# Shaping a minibinder against Agatevirus dihydrofolate reductase

The target is dihydrofolate reductase from Agatevirus, a member of the enzyme family that reduces dihydrofolate to tetrahydrofolate.

Target sequence: MHISMIAAIGKNNEIGKNNELLWDIPEDMAWFKKHTTGKIVVMGRKTFESIGRALPNRTNIVMTRDPDFNHKDVLVRQSIFQVLAECRNELELIVIGGEQIYNYFLPYTDRIYLTEIDHSFDADAFFPQLDKSEWGQYFSQQGDQSSEYNYRFNVYKRKLK

The site centres on a target helix bearing Ile80, Phe81, Gln82, Leu84 and Ala85, flanked by Ser79 and Arg88 in loops. Beside it lie Gln100, Ile101 and Tyr104 of another helix, with Arg65 and Tyr108 in nearby loops. The binder is a helical miniprotein of 87 residues.

Starting binder sequence: MNEEIKQIFEEFDAHAKEVKDMLDASDEFSDEQMHRFVALMSDMYYNYNLFQKKFAKDYPQFKDRMKSYKRKLKKYEKILNKYPPLN

Co-folded model of the target and the binder:
């Protein structure tokens, strides 16, 4: 079983401001759906509230220690151990954000699906900086060149030690 | 004893012993030890949850054992307290 992260980031690792996305890129939405459908996804409460609903055709786990948080369409868990217990019979767990959840899972992550947007945004939330000595690029694909933004779909794998 | 229940208990106990041995042997975990620790803890939670979901209603005689398992899980989980808590 692999732990993977998926994110789209601006030039300076921007992922959001005021719990909202900074861009609208339909091809990135399709990429996200492609890599998450049929899998278990894990997110923080703020990310869940920003999305506004459980993502269809996926098992949704929301991580929070808020005892009052419940939603009929998600599993609520408090630690990585409890999240991974739900994933024992799965091939891949996908971490979908936000900033705190990415940082929390990064030490245990094998693979990162990363849309890198060549544009700087005003942001208050950021994807963690990757140590390039620890991560190798496995795949890279140019995004739709008719888009408002220049971006690439990249996949990184943690280098074997 | 039911073979599946026996397997659940044997796996939990073996993993809990390995976690205890790791904690007794070292004050700090290397990256490799931390990955092993996380794997062991996730397997222990899986077996705990499997028993609770599938067997707990029909086998109340193991209630105290499962309370002991939960205490071990919560005790060991605190080792990750050096990471920021979730909001």
């Amino acid at each position: 079983m692999h732990i993977s992260m998926i994110a789209a980031i601006g030039k300076n690792n921007e992922i959001g401001k005021n719990n909202e996305l900074l861009w609208d890129i339909p091809e990135d939405m399709a990429w996200f759906k492609k890599h998450t459908t049929g899998k278990i996804v894990v997110m923080g409460r703020k990310t869940f509230e920003s999305i506004g609903r459980a993502l269809p055709n996926r098992t949704n786990i929301v991580m929070t220690r808020d005892p009052d948080f419940n939603h009929k369409d998600v599993l609520v868990r408090q630690s990585i151990f409890q999240v991974l217990a739900e994933c024992r019979n799965e091939l891949e767990l996908i971490v979908i954000g936000g900033e705190q959840i990415y940082n929390y899972f990064l030490p245990y992550t094998d693979r990162i699906y990363l849309t890198e947007i060549d544009h700087s945004f005003d942001a208050d939330a950021f994807f963690p900086q990757l140590d390039k000595s620890e991560w190798g690029q496995y795949f890279s694909q140019q995004g739709d060149q008719s888009s408002e933004y220049n971006y690439r779909f990249n996949v990184y794998k943690r280098k074997l030690k | 004893m039911n073979e599946e229940i026996k397997q659940i208990f044997e796996e939990f106990d073996a993993h809990a012993k390995e976690v205890k041995d790791m904690l007794d042997a070292s004050d700090e975990f290397s990256d490799e030890q931390m990955h092993r620790f996380v794997a062991l803890m996730s397997d222990m939670y899986y077996n705990y949850n499997l028993f609770q979901k599938k067997f707990a209603k029909d086998y109340p005689q193991f209630k105290d054992r499962m309370k002991s398992y939960k205490r071990k899980l919560k005790k060991y989980e605190k080792i990750l307290n050096k990471y920021p808590p979730l909001n």

All structures and outcomes here are computed, and none comes from an experiment. Each candidate carries one substitution and is compared with the parent sequence, meaning the best design up to that point.

## Helix 2 and the target's helical face

The first candidate carries M41R. In the parent sequence, Met41 of the binder's helix 2 packs against the target's Phe81. The candidate is predicted to bind worse, and the model cannot place it on the target with confidence. A plausible reason is that arginine brings a charge, costly to shield from water, into a hydrophobic contact.

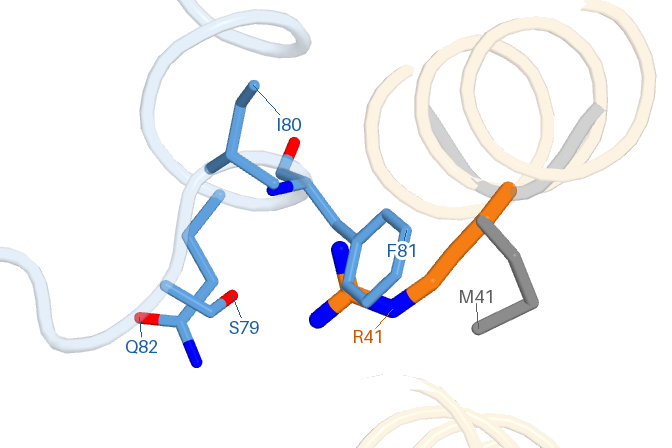
M41R laid onto the parent's pose near the target's Ser79, Ile80, Phe81 and Gln82, with the old side chain in gray, the new one in orange and target residues in blue. In every panel, a dashed line is a polar contact in that particular model; a bond that most other predictions lack is treated as absent in the text.

Y46I replaces a binder tyrosine that lies against the target's Ala85 and Arg88. This substitution is disfavored by the calculation. No reliable pose emerges, so the new contacts are unknown, but a short, branched isoleucine probably cannot cover the surface that a flat ring does.

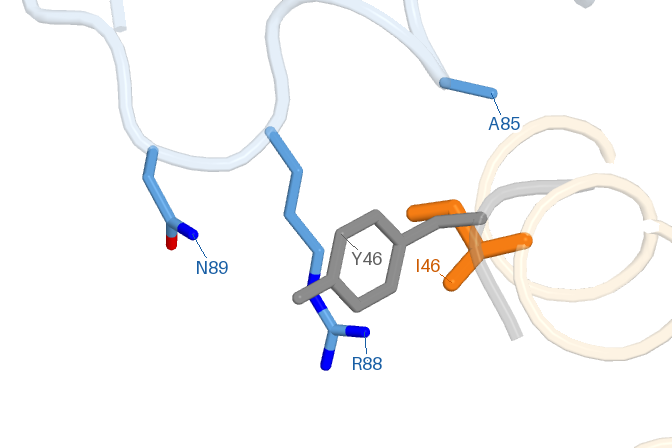
Y46I beside the target's Ala85, Arg88 and Asn89.

Next door, Y45K exchanges the binder ring that rests on the target's Phe81 and Gln82 for a lysine. By the model, the candidate is less likely to bind. Its placement is uncertain too. Lysine has a long nonpolar stem, but being flexible and charged, it may be a poor stand-in for a broad aromatic face.

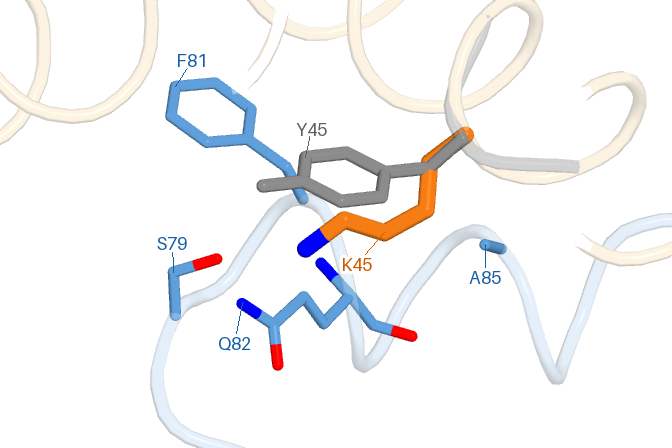
Y45K overlaid on the parent's pose, with the target's Ser79, Phe81, Gln82 and Ala85.

M41L returns to the binder methionine that touches the target's Phe81, this time with another hydrophobic residue. It underperforms in silico, again without a trustworthy binding geometry. Charge alone therefore cannot explain the results at position 41. Together, arginine and leucine suggest that this spot suits a side chain that is both nonpolar and unbranched, able to bend around the ring.

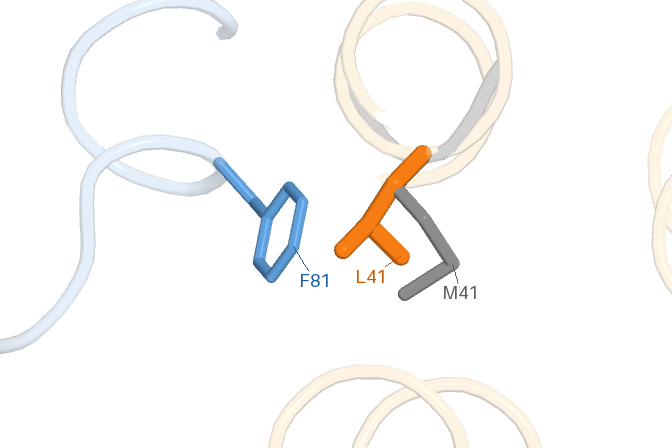
M41L superimposed on the parent's pose next to the target's Phe81.

## The binder's loops

N87G removes the side chain of the binder's C-terminal residue, which makes a backbone hydrogen bond to the target's Thr64. Predicted binding is essentially unchanged, and the parent sequence stays. Gly87 only grazes the target's Gln100. Elsewhere, the binder's Tyr45 gains a hydrogen bond to Gln82, while its Met34 stops packing on Tyr108. These changes may offset each other, or the chain end may simply contribute little.

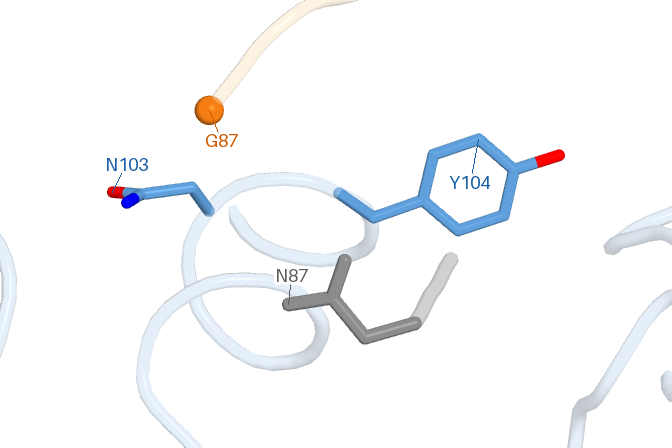
N87G near the target's Asn103 and Tyr104, with the old binder laid onto the new pose.

F29Y adds a hydroxyl to a binder loop residue that has no lasting contact with the target. The candidate is predicted to bind far better and becomes the parent sequence.

Tyr29 makes no lasting contact either, but the interface shifts. The binder's Val38 now packs on the target's Ile80, Ser42 packs on Phe81, and Glu77 hydrogen-bonds to Gln82. Meanwhile, the contacts of Met34 with Tyr108 and Phe37 with Phe81 disappear. The effect appears indirect, perhaps through the way the loop seats helix 2, though the contacts do not establish a mechanism.

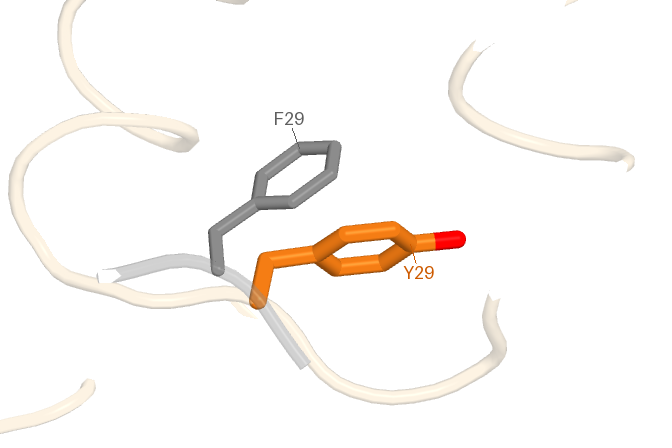
F29Y in the binder, with no target residue close enough to be drawn.

P84F changes a proline in the binder's C-terminal loop that only brushes the target's Tyr104. The substitution is predicted to improve binding and is carried forward alongside Tyr29. Phe84 packs against the target's Ile80, Phe81, Tyr104 and Tyr108, and makes a backbone hydrogen bond to Arg65. The binder's Asn81 also settles against Arg65, and its Asn87 gains packing and a backbone hydrogen bond with Gln100. The larger side chain probably fills a hydrophobic patch that proline leaves mostly uncovered, and losing the proline ring may also let the loop adjust.

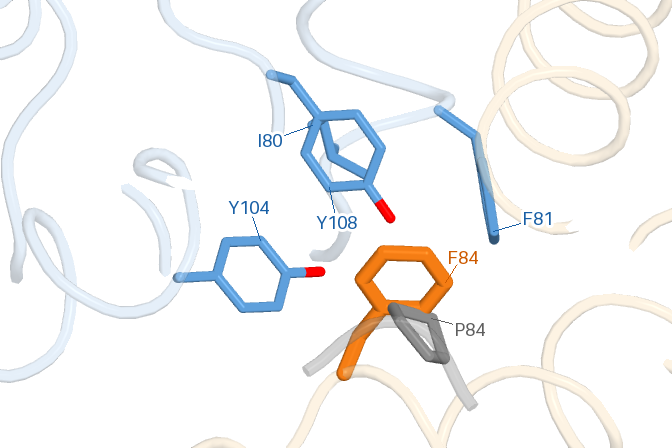
P84F among the target's Ile80, Phe81, Tyr104 and Tyr108.

## Along helices 2 and 3

M34P falls in the binder's helix 2, where Met34 now has only a glancing contact with the target's Tyr108. The model rates this candidate much less likely to bind. Pro34 grazes Tyr108 just as lightly, but farther away the binder's Asn81 leaves Arg65, and Phe84 loses both its backbone bond to Arg65 and its packing on Ile80. Proline lacks the amide hydrogen used in helical hydrogen bonding and restricts the backbone, so it may distort the scaffold that positions those residues.

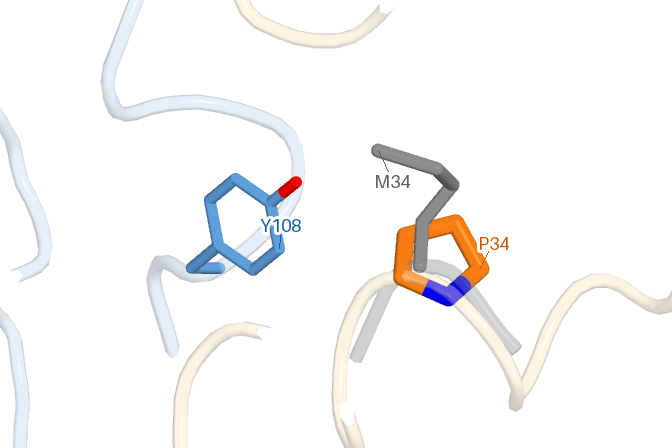
M34P next to the target's Tyr108.

In the binder's helix 3, E77D shortens a glutamate that hydrogen-bonds to the target's Ser79 and Gln82 and packs on Ser79 and Phe81. The calculation strongly disfavors it. Asp77 keeps the hydrogen bonds and the Phe81 contact, but no longer packs on Ser79, and the binder's Val38 loses Ile80. Since the charge is the same, reach is the likely issue: a shorter side chain may hold its polar partners only at the expense of fit nearby.

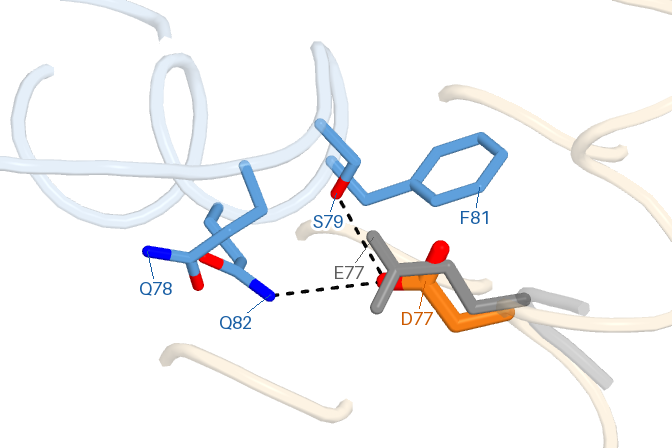
E77D with the target's Gln78, Ser79, Phe81 and Gln82.

S42G strips the side chain from a helix 2 serine nestled against the target's Phe81 and Leu84. The change is predicted to impair binding. Gly42 makes only faint contact with Phe81, Leu84 and Ala85. The binder's Glu11 gains a salt bridge to Arg88, but its Asn81 and Phe84 lose their interactions with Arg65. Glycine probably leaves a small gap, and its flexibility tends to destabilize helices.

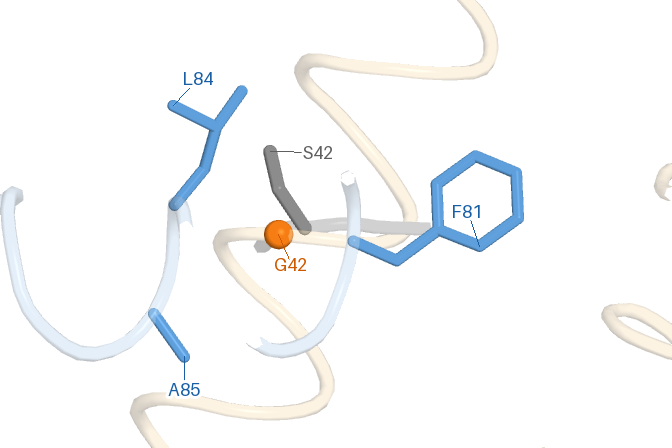
S42G facing the target's Phe81, Leu84 and Ala85.

Farther along helix 2, N49D puts a negative charge on a residue that just skims the target's Ala85 and Glu86. In silico the candidate performs about as well as the parent sequence, which is retained. Asp49 has no persistent target contact. The position seems peripheral enough that a charge near Glu86 makes little difference.

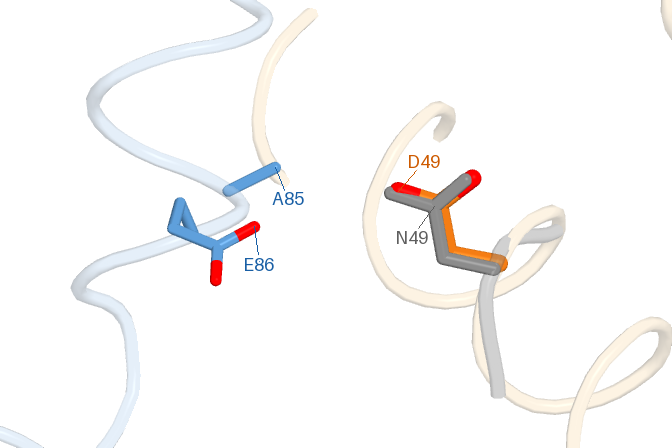
N49D near the target's Ala85 and Glu86.

With S42F, the binder serine against the target's Phe81 and Leu84 becomes a large aromatic residue. Predicted binding is much worse. Phe42 packs on the target's Met1, Leu84 and Arg88 and no longer on Phe81. The binder's Tyr45 trades its interactions with Gln82 for packing on Ala85, which Tyr46 loses. Glu77 gains packing on Gln82, and Phe84 a backbone bond to Tyr104, but the ring appears to push the interface out of register. Taken with glycine, this suggests that position 42 needs a side chain, but a small one.

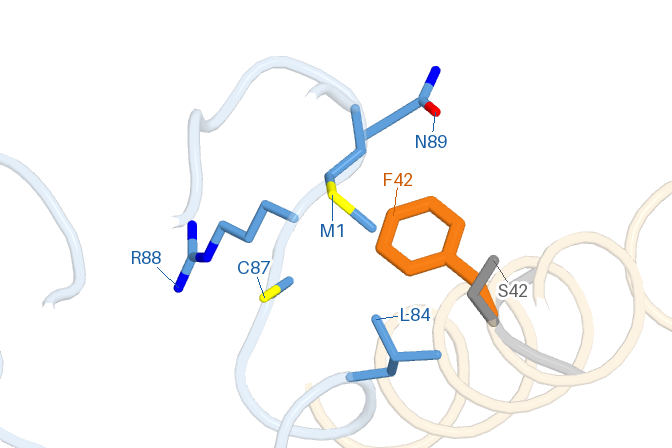
S42F with the target's Met1, Leu84, Cys87, Arg88 and Asn89, the old binder laid onto the new pose.

## Around the target's Phe81

F84M alters the binder ring that packs on the target's Ile80, Phe81, Tyr104 and Tyr108, at a position with a backbone bond to Arg65. This candidate outperforms the parent sequence in silico and takes its place. Met84 still packs on Ile80, Phe81 and Tyr108, but gives up Tyr104 and the backbone bond. The binder's Asn81 and Leu86 also lose contacts with Arg65. These losses do not explain the gain. Both phenylalanine and methionine offer more hydrophobic reach than proline, and the flexible methionine may fit with less strain.

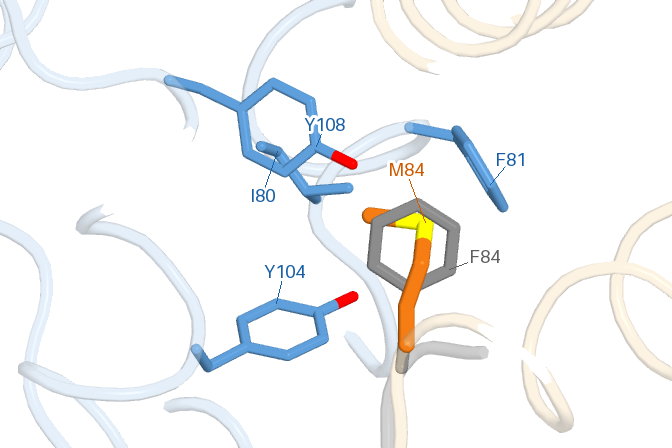
F84M surrounded by the target's Ile80, Phe81, Tyr104 and Tyr108.

Y45D replaces the binder tyrosine that packs on the target's Phe81 and Gln82 and hydrogen-bonds to Gln82. The candidate is predicted to bind far worse. Asp45 touches Phe81, Gln82 and Ala85 but lacks that hydrogen bond. The binder's Ser42 loses Leu84, Tyr46 loses Ala85, and Met84 moves from Phe81 to Tyr104. New hydrogen bonds, from Ser42 to the Ala85 backbone and from Asn81 to Ser79, apparently do not compensate. As with lysine, a charged group seems unable to replace the ring against Phe81.

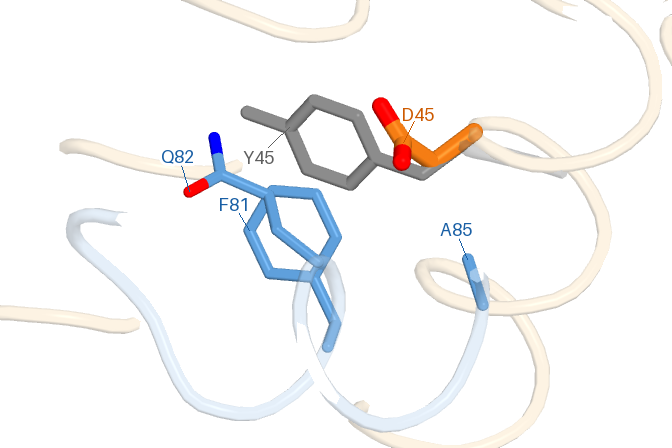
Y45D against the target's Phe81, Gln82 and Ala85.

E77D now appears in the Met84 background, where the binder's Glu77 still hydrogen-bonds to the target's Ser79 and Gln82 and packs on Ser79 and Phe81. It is predicted to impair binding, though less severely than before. Asp77 again keeps everything except the packing on Ser79. That repeated loss supports the inference that glutamate's extra methylene matters.

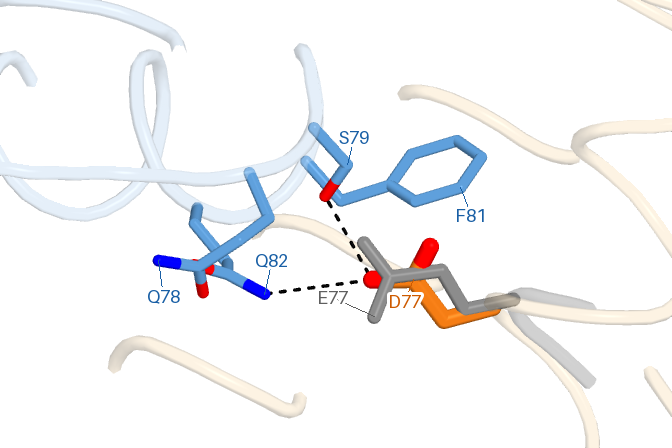
E77D in the Met84 background, with the target's Gln78, Ser79, Phe81 and Gln82.

## What this target wants from a binder

The best design carries F29Y and P84M, the latter reached by way of phenylalanine. It is predicted to bind far better than the starting design, and its interface is modelled with confidence.

Final binder sequence: MNEEIKQIFEEFDAHAKEVKDMLDASDEYSDEQMHRFVALMSDMYYNYNLFQKKFAKDYPQFKDRMKSYKRKLKKYEKILNKYMPLN

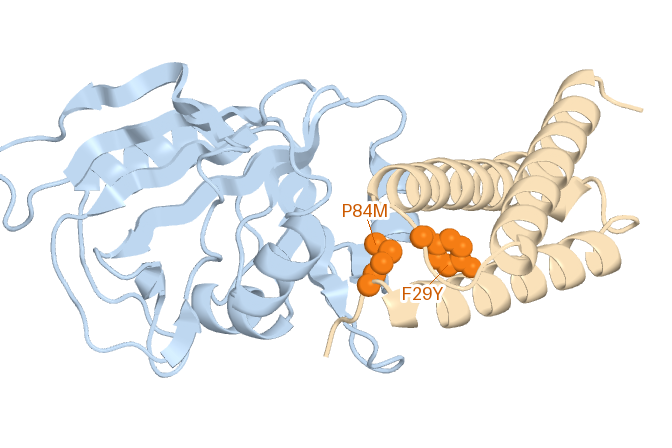
The final complex, with the target in pale blue, the binder in pale orange and the side chains that differ from the start as orange spheres.

The predictions favor a binder that surrounds the target's Phe81, here with Val38, Met41, Ser42, Tyr45, Glu77, Leu80 and Met84. At the edges, the binder's His35 hydrogen-bonds to the Pro107 backbone, Asp43 forms a salt bridge with Arg88, and Leu86 packs on Gln100, Ile101 and Tyr104. The side chains at 35, 38, 43, 80 and 86 are not varied, so their preferences remain open.

Among the residues tried, the calculations prefer flexible, hydrophobic methionine at binder positions 41 and 84, small serine at 42, and aromatic tyrosine at 45 and 46. They favor the reach of glutamate at 77, toward the target's Ser79 and Gln82, and tyrosine at 29, outside the contact surface. Positions 49 and 87 tolerate the substitutions tested. The changes to avoid, by the model, are charge at 41 or 45, branched aliphatic residues at 41 or 46, glycine or bulk at 42, a shorter acid at 77, and proline at 34 in helix 2.